Side-chain changes in a nanobody directed at a Rothia DUF3263 protein

The target, a DUF3263 domain-containing protein from Rothia (possibly one domain of it), had the sequence: MSAAQNASAGHDEPQEESAAGREVAADSLTPLERTVIELEKRRFRYQGSKEQTIQKQLGLSPVAYYQQLNSMLDNPRVVAAEPLLMNRLRRHRDALS

The starting binder, a nanobody, had the sequence: EVKLVESGGGLVQPGGSLRLSCAASGFTSIPDYMGWYRQTPGKQRDLVADISTGGSTYYGDSVKGRFTISRDNTKNTVYLQMNSLKPEDTAVYYCAALKLYPNPVLYWGQGTQVTVSS

Predicted structure:
Amino acid sequence: MSAAQNASAGHDEPQEESAAGREVAADSLTPLERTVIELEKRRFRYQGSKEQTIQKQLGLSPVAYYQQLNSMLDNPRVVAAEPLLMNRLRRHRDALS
Amino acid sequence: EVKLVESGGGLVQPGGSLRLSCAASGFTSIPDYMGWYRQTPGKQRDLVADISTGGSTYYGDSVKGRFTISRDNTKNTVYLQMNSLKPEDTAVYYCAALKLYPNPVLYWGQGTQVTVSS
């Protein structure tokens, strides 16, 4: 439980209404799925840096990582948790096939 | 047209060996990674081994020390030497190829059956 962190602090955080909906759906995600989503949201300057991060955080080879991502793109449970990201990535995958 | 064609599967007794090959064609440049995955009915594909163009390898825990992946970049072909085979190695083995640029694309072969049974 975040401490009784109150609104009197100088923090100015965005409205979280859509985040509440995503948090309910995100509770259905495994730790692996959450990490893959986080990594896909990050900007990496170089693909090699992404691969190093994947290995350190997940212990996956690049092939295993993208196989995992591909299975997530077709899983309605995962798509419901992150619809904008998953739909964008599906469009990229399908445009290349 | 990209194609991955596996060969070398078959029936073998426990303790035996097999060598799988996967010839890749239709790539404008060699894949950044190639590898082998296996699948039993009703389960997801499991990592067997991956290898980069530079020779860096990744192995699934259950095959370390028994299987060796290698790659011939001039033939765009990946190999899997499988020694000390066990009944639990029975699966369809799929070749995979990953091209990272400009966007990552993962290609799969059709699979080759490996059956380890006495």

The site was largely helical. In the starting model, binder Tyr33, Tyr37 and Leu98 gathered around the target stretch from Pro62 to Tyr66, while binder Asp50 and Tyr58 met target Ser61 in the adjoining loop. The binder's CDR3 loop also reached target Gln47, Gln67 and Leu96. Residues were numbered sequentially along each chain, not by an antibody scheme. All structures and effects described here were predicted, and none was measured. A script chose the changes, and each mutant was compared with the parent sequence, meaning the best design up to that point.

The first mutant changed tyrosine 58 to glutamate in CDR2 and leucine 106 to asparagine in CDR3. Predicted affinity fell. In the parent sequence, Tyr58 had rested against target Ser61 and Leu106 against target Gln67. The mutant could not be placed reliably on the target, so the loss of nonpolar surface was only a possible explanation.

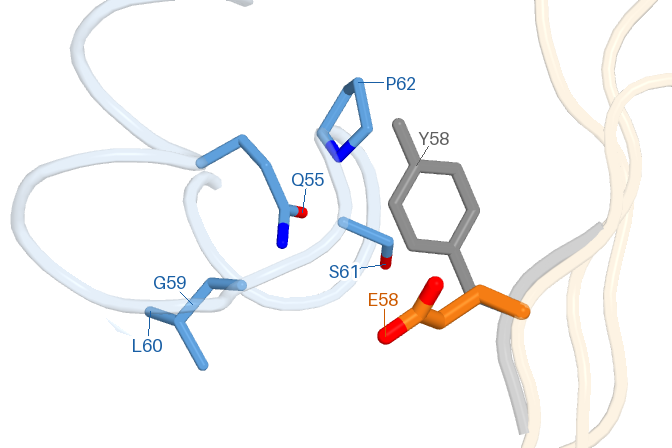
Tyrosine 58 to glutamate, overlaid on the parent pose near target Ser61 and Pro62, with the old side chain gray, the new one orange and target residues blue. Each close-up shows one of several predicted models, with close polar atoms joined by dashes; the text goes by what most predictions agree on, which may be fewer bonds.

Changing tyrosine 33 to glutamate in CDR1, together with tyrosine 58 to lysine, gave a mutant that was inferior by the score. Tyr33 had covered target Pro62 and Val63, a nonpolar patch likely to suit a ring better than a carboxylate. No dependable binding geometry emerged, and the two changes could not be separated.

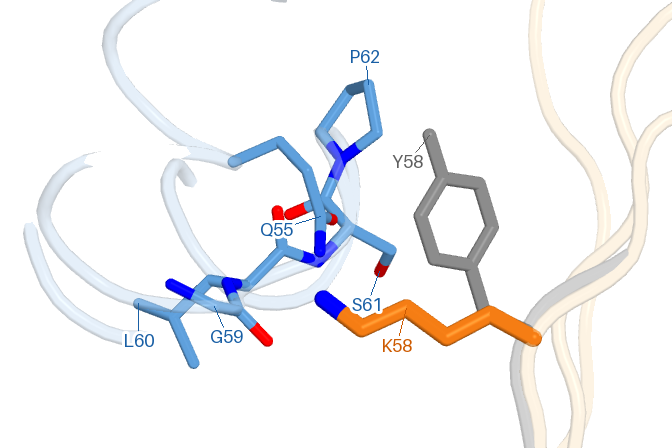
Tyrosine 58 to lysine, overlaid on the parent pose near target Gln55, Ser61 and Pro62.

Leucine 100 to tyrosine, a single change in CDR3, made predicted affinity rise sharply. The leucine had touched only target Gln47. The tyrosine kept that contact, extended to target Glu51 and Tyr66, and formed a hydrogen bond with Glu51, while binder Leu106 gained contact with target Val63. A broad ring tipped with a hydroxyl apparently suited this partly aromatic, partly polar surface. The mutant became the parent sequence.

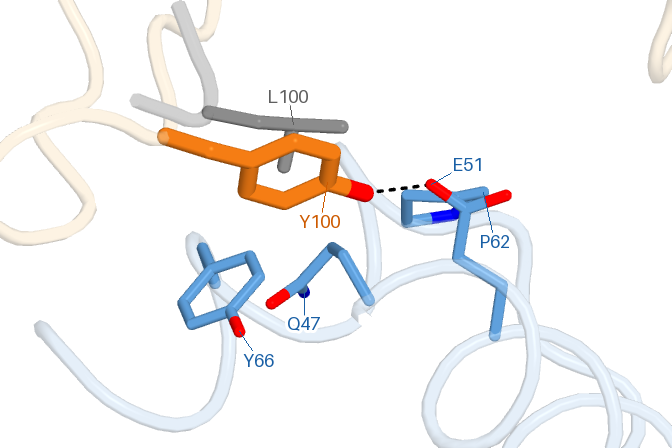
Leucine 100 to tyrosine, with target Gln47, Glu51 and Tyr66.

Two CDR2 changes, aspartate 50 to glutamate and tyrosine 58 to arginine, together proved superior by the score. Glu50 preserved the hydrogen bond to target Ser61 and the contact with Val63. Arg58 gave up the tyrosine's contact with target Pro62 but stayed against Ser61 and reached Gln55 with a hydrogen bond. Binder Tyr33 lost touch with target Val63. The longer reach of either new side chain may have helped, and both were carried forward.

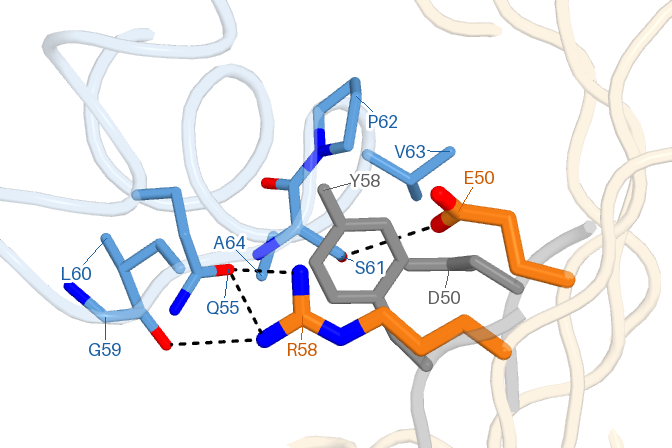
Aspartate 50 to glutamate and tyrosine 58 to arginine, with target Gln55, Ser61 and Val63.

When tyrosine 33 to leucine was combined with tyrosine 100 to isoleucine, predicted affinity fell steeply. In the parent sequence both tyrosines lay against target Glu51 and were hydrogen-bonded to it. Aliphatic side chains cannot donate such bonds, which offered a plausible reason, although the mutant's position was too uncertain to confirm it.

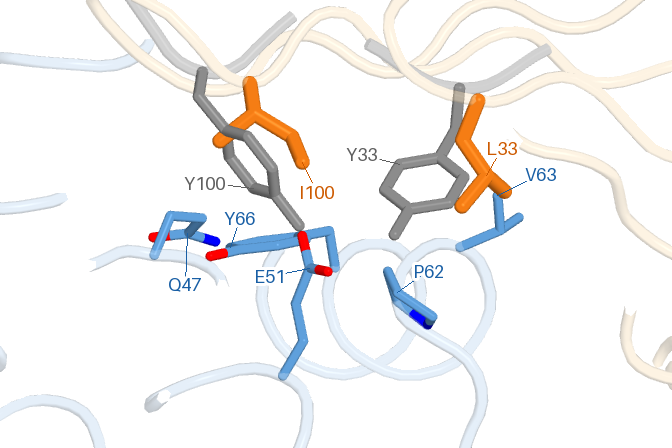
Tyrosine 33 to leucine and tyrosine 100 to isoleucine, with target Glu51, Pro62 and Tyr66.

A mutant carrying arginine 58 to tyrosine and leucine 106 to tyrosine was far inferior by the score. It removed the arginine that bonded to target Gln55 and put a large ring where Leu106 had nestled among target Val63, Tyr66 and Gln67. Since earlier parents had accommodated Tyr58, crowding at 106 was a reasonable suspicion, but there was no reliable model of the complex to check.

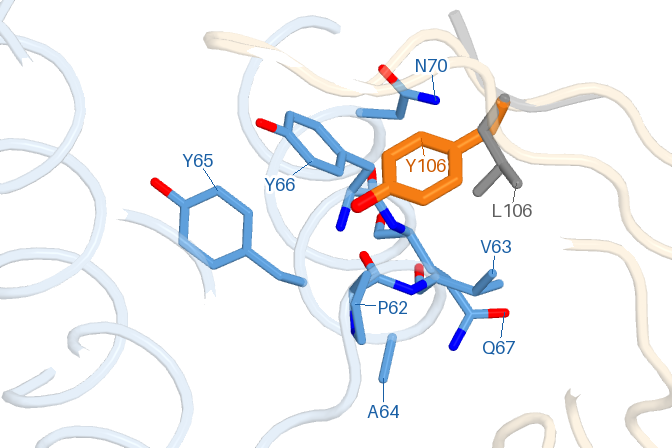
Leucine 106 to tyrosine, overlaid on the parent pose near target Val63, Tyr66 and Gln67.

Tyrosine 100 to leucine was next paired with asparagine 103 to valine, also in CDR3, and predicted affinity fell. Leu100 still met target Gln47 and Tyr66 but no longer engaged Glu51, whereas Val103 lay against target His92 and Leu96 just as the asparagine had. The backbone of binder Arg45, in the framework, also lost its hydrogen bond to target Gln67. The contacts pointed more toward position 100 than 103.

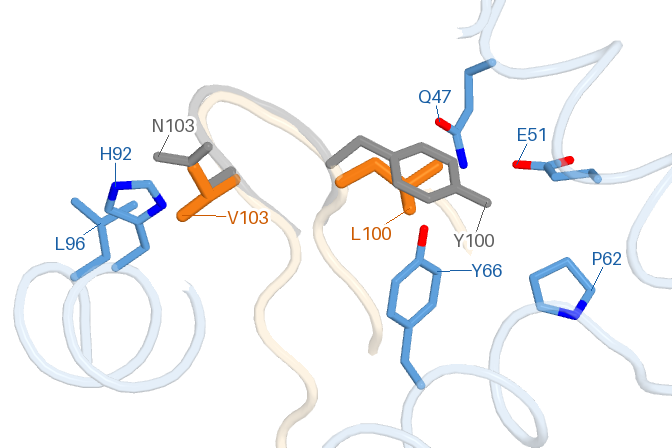
Tyrosine 100 to leucine and asparagine 103 to valine, with target Glu51, Tyr66, His92 and Leu96.

With arginine 58 to histidine and tyrosine 100 to leucine, the fall in predicted affinity was large. The shorter histidine made no lasting contact where arginine had reached target Gln55 and Ser61, and Leu100 again missed target Glu51. Binder Arg45 lost its bond to target Gln67, and binder Leu106 drew away from target Tyr66. Disengagement at 58 may have compounded the loss at 100.

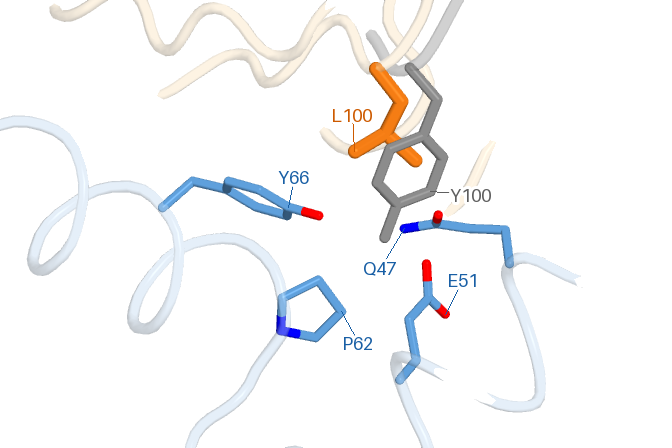
Tyrosine 100 to leucine, with target Gln47, Glu51 and Tyr66.

Arginine 58 to lysine and leucine 106 to isoleucine produced a mutant that was much inferior by the score. Lys58 reproduced the arginine's contacts with target Gln55 and Ser61. Ile106 retained target Val63 and Gln67 but lost Tyr66, and the bond from binder Arg45 to target Gln67 disappeared. Isoleucine branches closer to the backbone than leucine does, and that shape may have fitted less well.

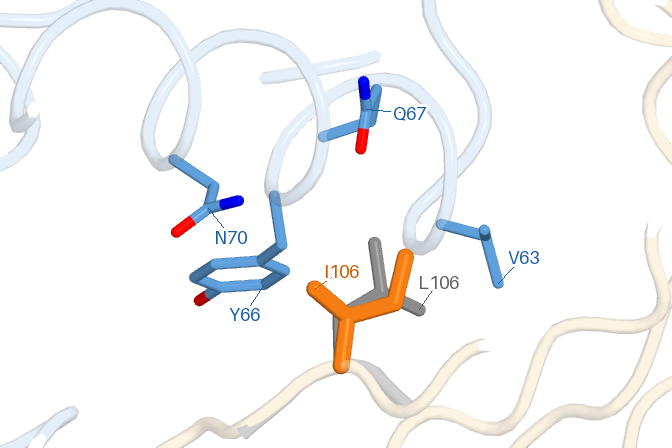
Leucine 106 to isoleucine, with target Val63, Tyr66 and Gln67.

Tyrosine 100 to asparagine was tested alone. Predicted affinity fell sharply. The asparagine still touched target Gln47 and hydrogen-bonded to Glu51, but the ring's packing against Glu51 and Tyr66 was gone, as was the contact of binder Pro102 with target Leu96. A hydrogen bond by itself thus seemed insufficient at this position.

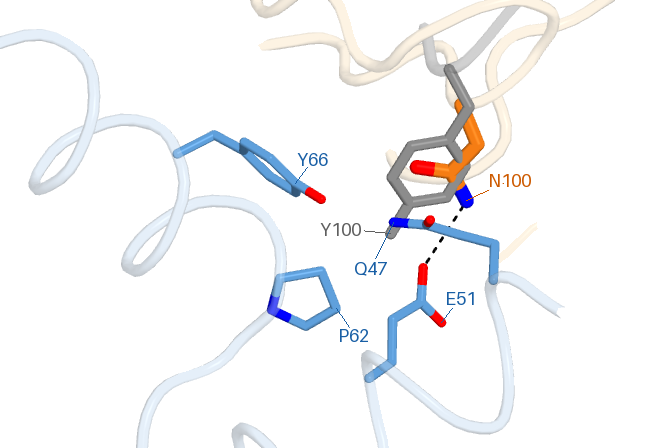
Tyrosine 100 to asparagine, with target Gln47, Glu51 and Tyr66.

On its own, asparagine 103 to valine left predicted affinity about the same, and the change was not retained. Either side chain rested on target His92 and Leu96, so the amide appeared dispensable. This implied that the earlier fall, when Val103 accompanied Leu100, had come mainly from replacing Tyr100.

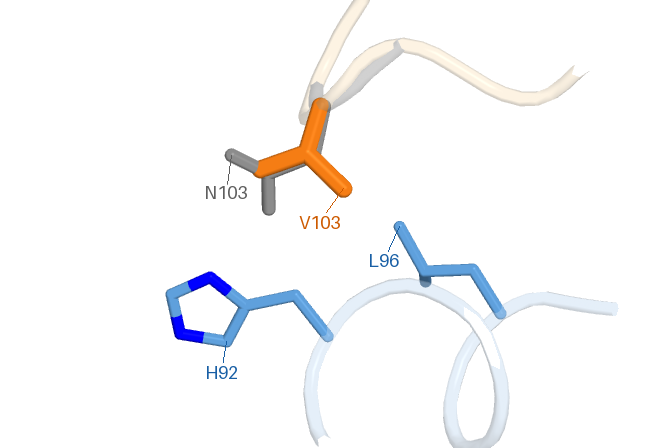
Asparagine 103 to valine, with target His92 and Leu96.

The CDR3 combination of tyrosine 100 to glutamate and valine 105 to threonine was far inferior by the score. Glu100 brought a negative charge close to target Glu51, probably causing repulsion, and binder Tyr33 lost its hydrogen bond to that residue. The more polar Thr105 only grazed target Leu96, on which valine had rested, and binder Pro102 also parted from it. New contacts from binder Arg58 to the backbone of target Leu60, and from binder Trp108 to target Val63, evidently did not compensate.

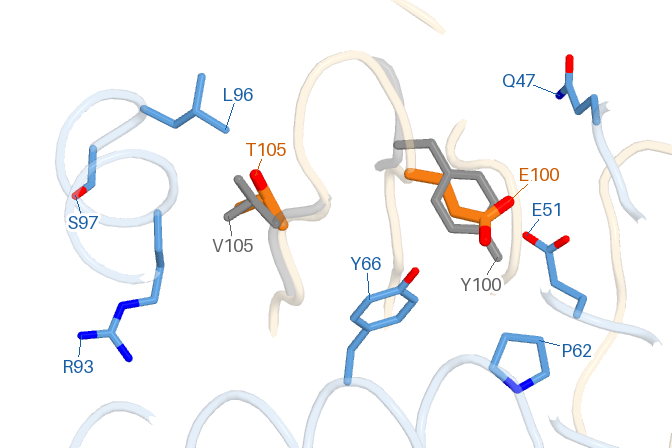
Tyrosine 100 to glutamate and valine 105 to threonine, with target Glu51, Tyr66 and Leu96.

After valine 105 to isoleucine and leucine 106 to methionine, predicted affinity fell by a wide margin. Ile105 kept the contact with target Leu96. Met106 held target Val63 and Tyr66 but not Gln67, which also lost its bond to binder Arg45. Both replacements were hydrophobic, suggesting that shape mattered here, although neither was tested alone.

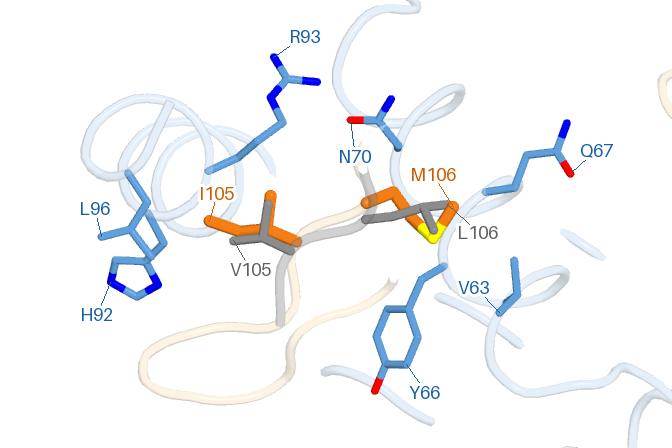
Valine 105 to isoleucine and leucine 106 to methionine, with target Val63, Tyr66, Gln67 and Leu96.

Arginine 58 to lysine, as a single change, was roughly level by the score, and the parent sequence stood. Lysine, also long and positively charged, kept the hydrogen bond to target Gln55 and the contact with Ser61. By inference, Ile106 had been the main liability when the two appeared together.

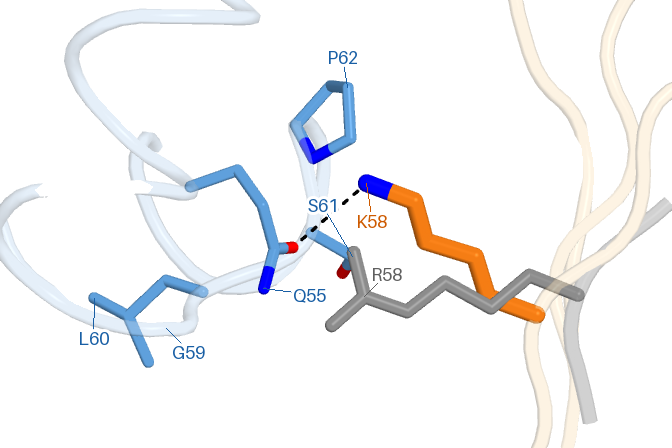
Arginine 58 to lysine, with target Gln55 and Ser61.

Arginine 58 to tyrosine was then paired with asparagine 103 to tryptophan, and predicted affinity rose. Tyr58 gave up the bond to target Gln55 and lay against Ser61 and Pro62. Trp103 met the same target residues as the asparagine, His92 and Leu96, but its larger ring may have covered them more fully. Neither change could be credited separately, and both entered the parent sequence.

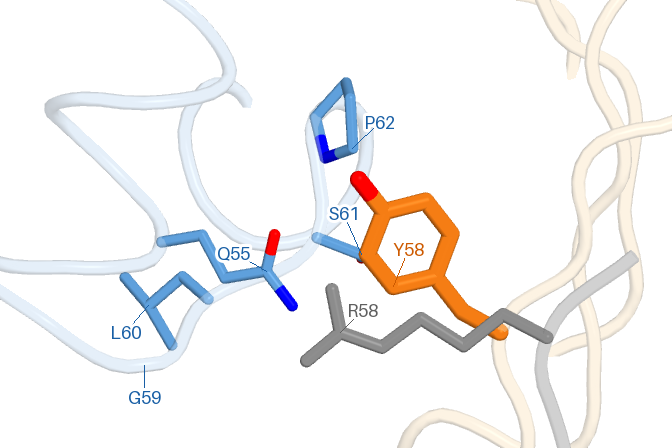
Arginine 58 to tyrosine, with target Gln55, Ser61 and Pro62.

Tyrosine 33 to glycine with leucine 106 to tyrosine was greatly inferior by the score. Glycine removed the side chain that had bonded to target Glu51 and covered Pro62, while tyrosine may again have been too bulky beside target Val63, Tyr66 and Gln67. Both explanations remained tentative because the mutant had no well-defined placement.

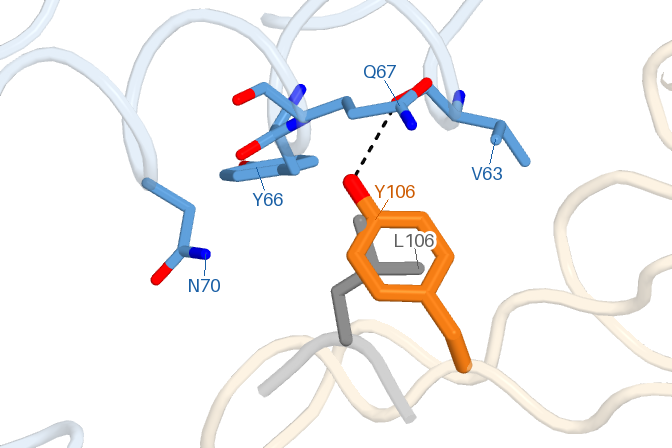
Leucine 106 to tyrosine, with target Val63, Tyr66, Gln67 and Asn70.

Changing tyrosine 101 to serine and proline 104 to glycine, both in CDR3, made predicted affinity fall. Neither residue at 101 engaged the target consistently, so direct contacts explained nothing there. Pro104 had sat against target Tyr66, which glycine scarcely reached. Lost packing or a more flexible loop could have accounted for the result.

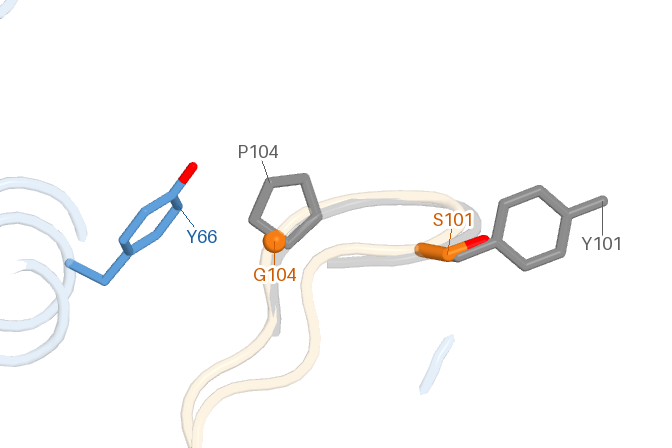
Tyrosine 101 to serine and proline 104 to glycine, with target Tyr66.

The best design overall was the mutant that restored Tyr58 and introduced Trp103, with the sequence: EVKLVESGGGLVQPGGSLRLSCAASGFTSIPDYMGWYRQTPGKQRDLVAEISTGGSTYYGDSVKGRFTISRDNTKNTVYLQMNSLKPEDTAVYYCAALKYYPWPVLYWGQGTQVTVSS

It differed from the start by aspartate 50 to glutamate, leucine 100 to tyrosine and asparagine 103 to tryptophan. It was far superior to the starting binder by the score, and its interface was predicted with confidence.

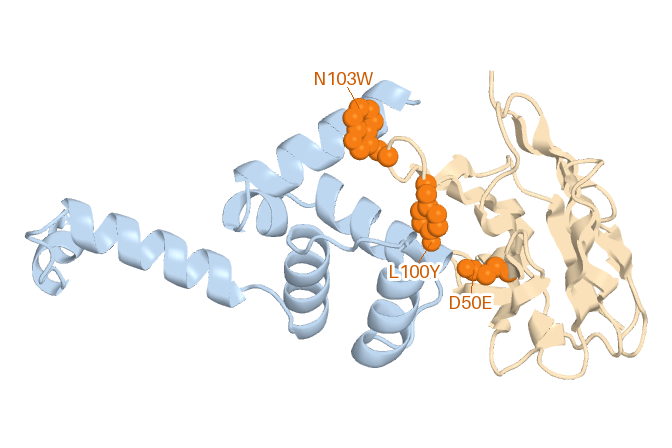
The final complex, with the target pale blue, the binder pale orange and the changed side chains Glu50, Tyr100 and Trp103 as orange spheres.

Taken together, the predictions favored a binder that met target Glu51 with both ring packing and hydrogen bonds. The clearest preference was for tyrosine at binder position 100, where leucine lacked the bond and asparagine lacked the ring. Binder Tyr33 engaged the same glutamate, although it was only ever changed alongside another residue. At binder position 106 the predictions favored leucine, which spanned target Val63, Tyr66 and Gln67, with Pro104 and Val105 supplying nonpolar contacts nearby. Binder Tyr37, Arg45, Leu98, Pro102 and Trp108 also formed part of the interface but were never varied.

There was more latitude at binder position 58, where tyrosine, arginine or lysine could lie against target Ser61 while binder Glu50 hydrogen-bonded to it. Binder position 103 tolerated valine and held tryptophan in the best design. The predictions argued against small, aliphatic or acidic residues at 100 and, less directly, against removing the ring at 33, placing glycine at 104, or exchanging Leu106 even for another hydrophobic side chain of similar size.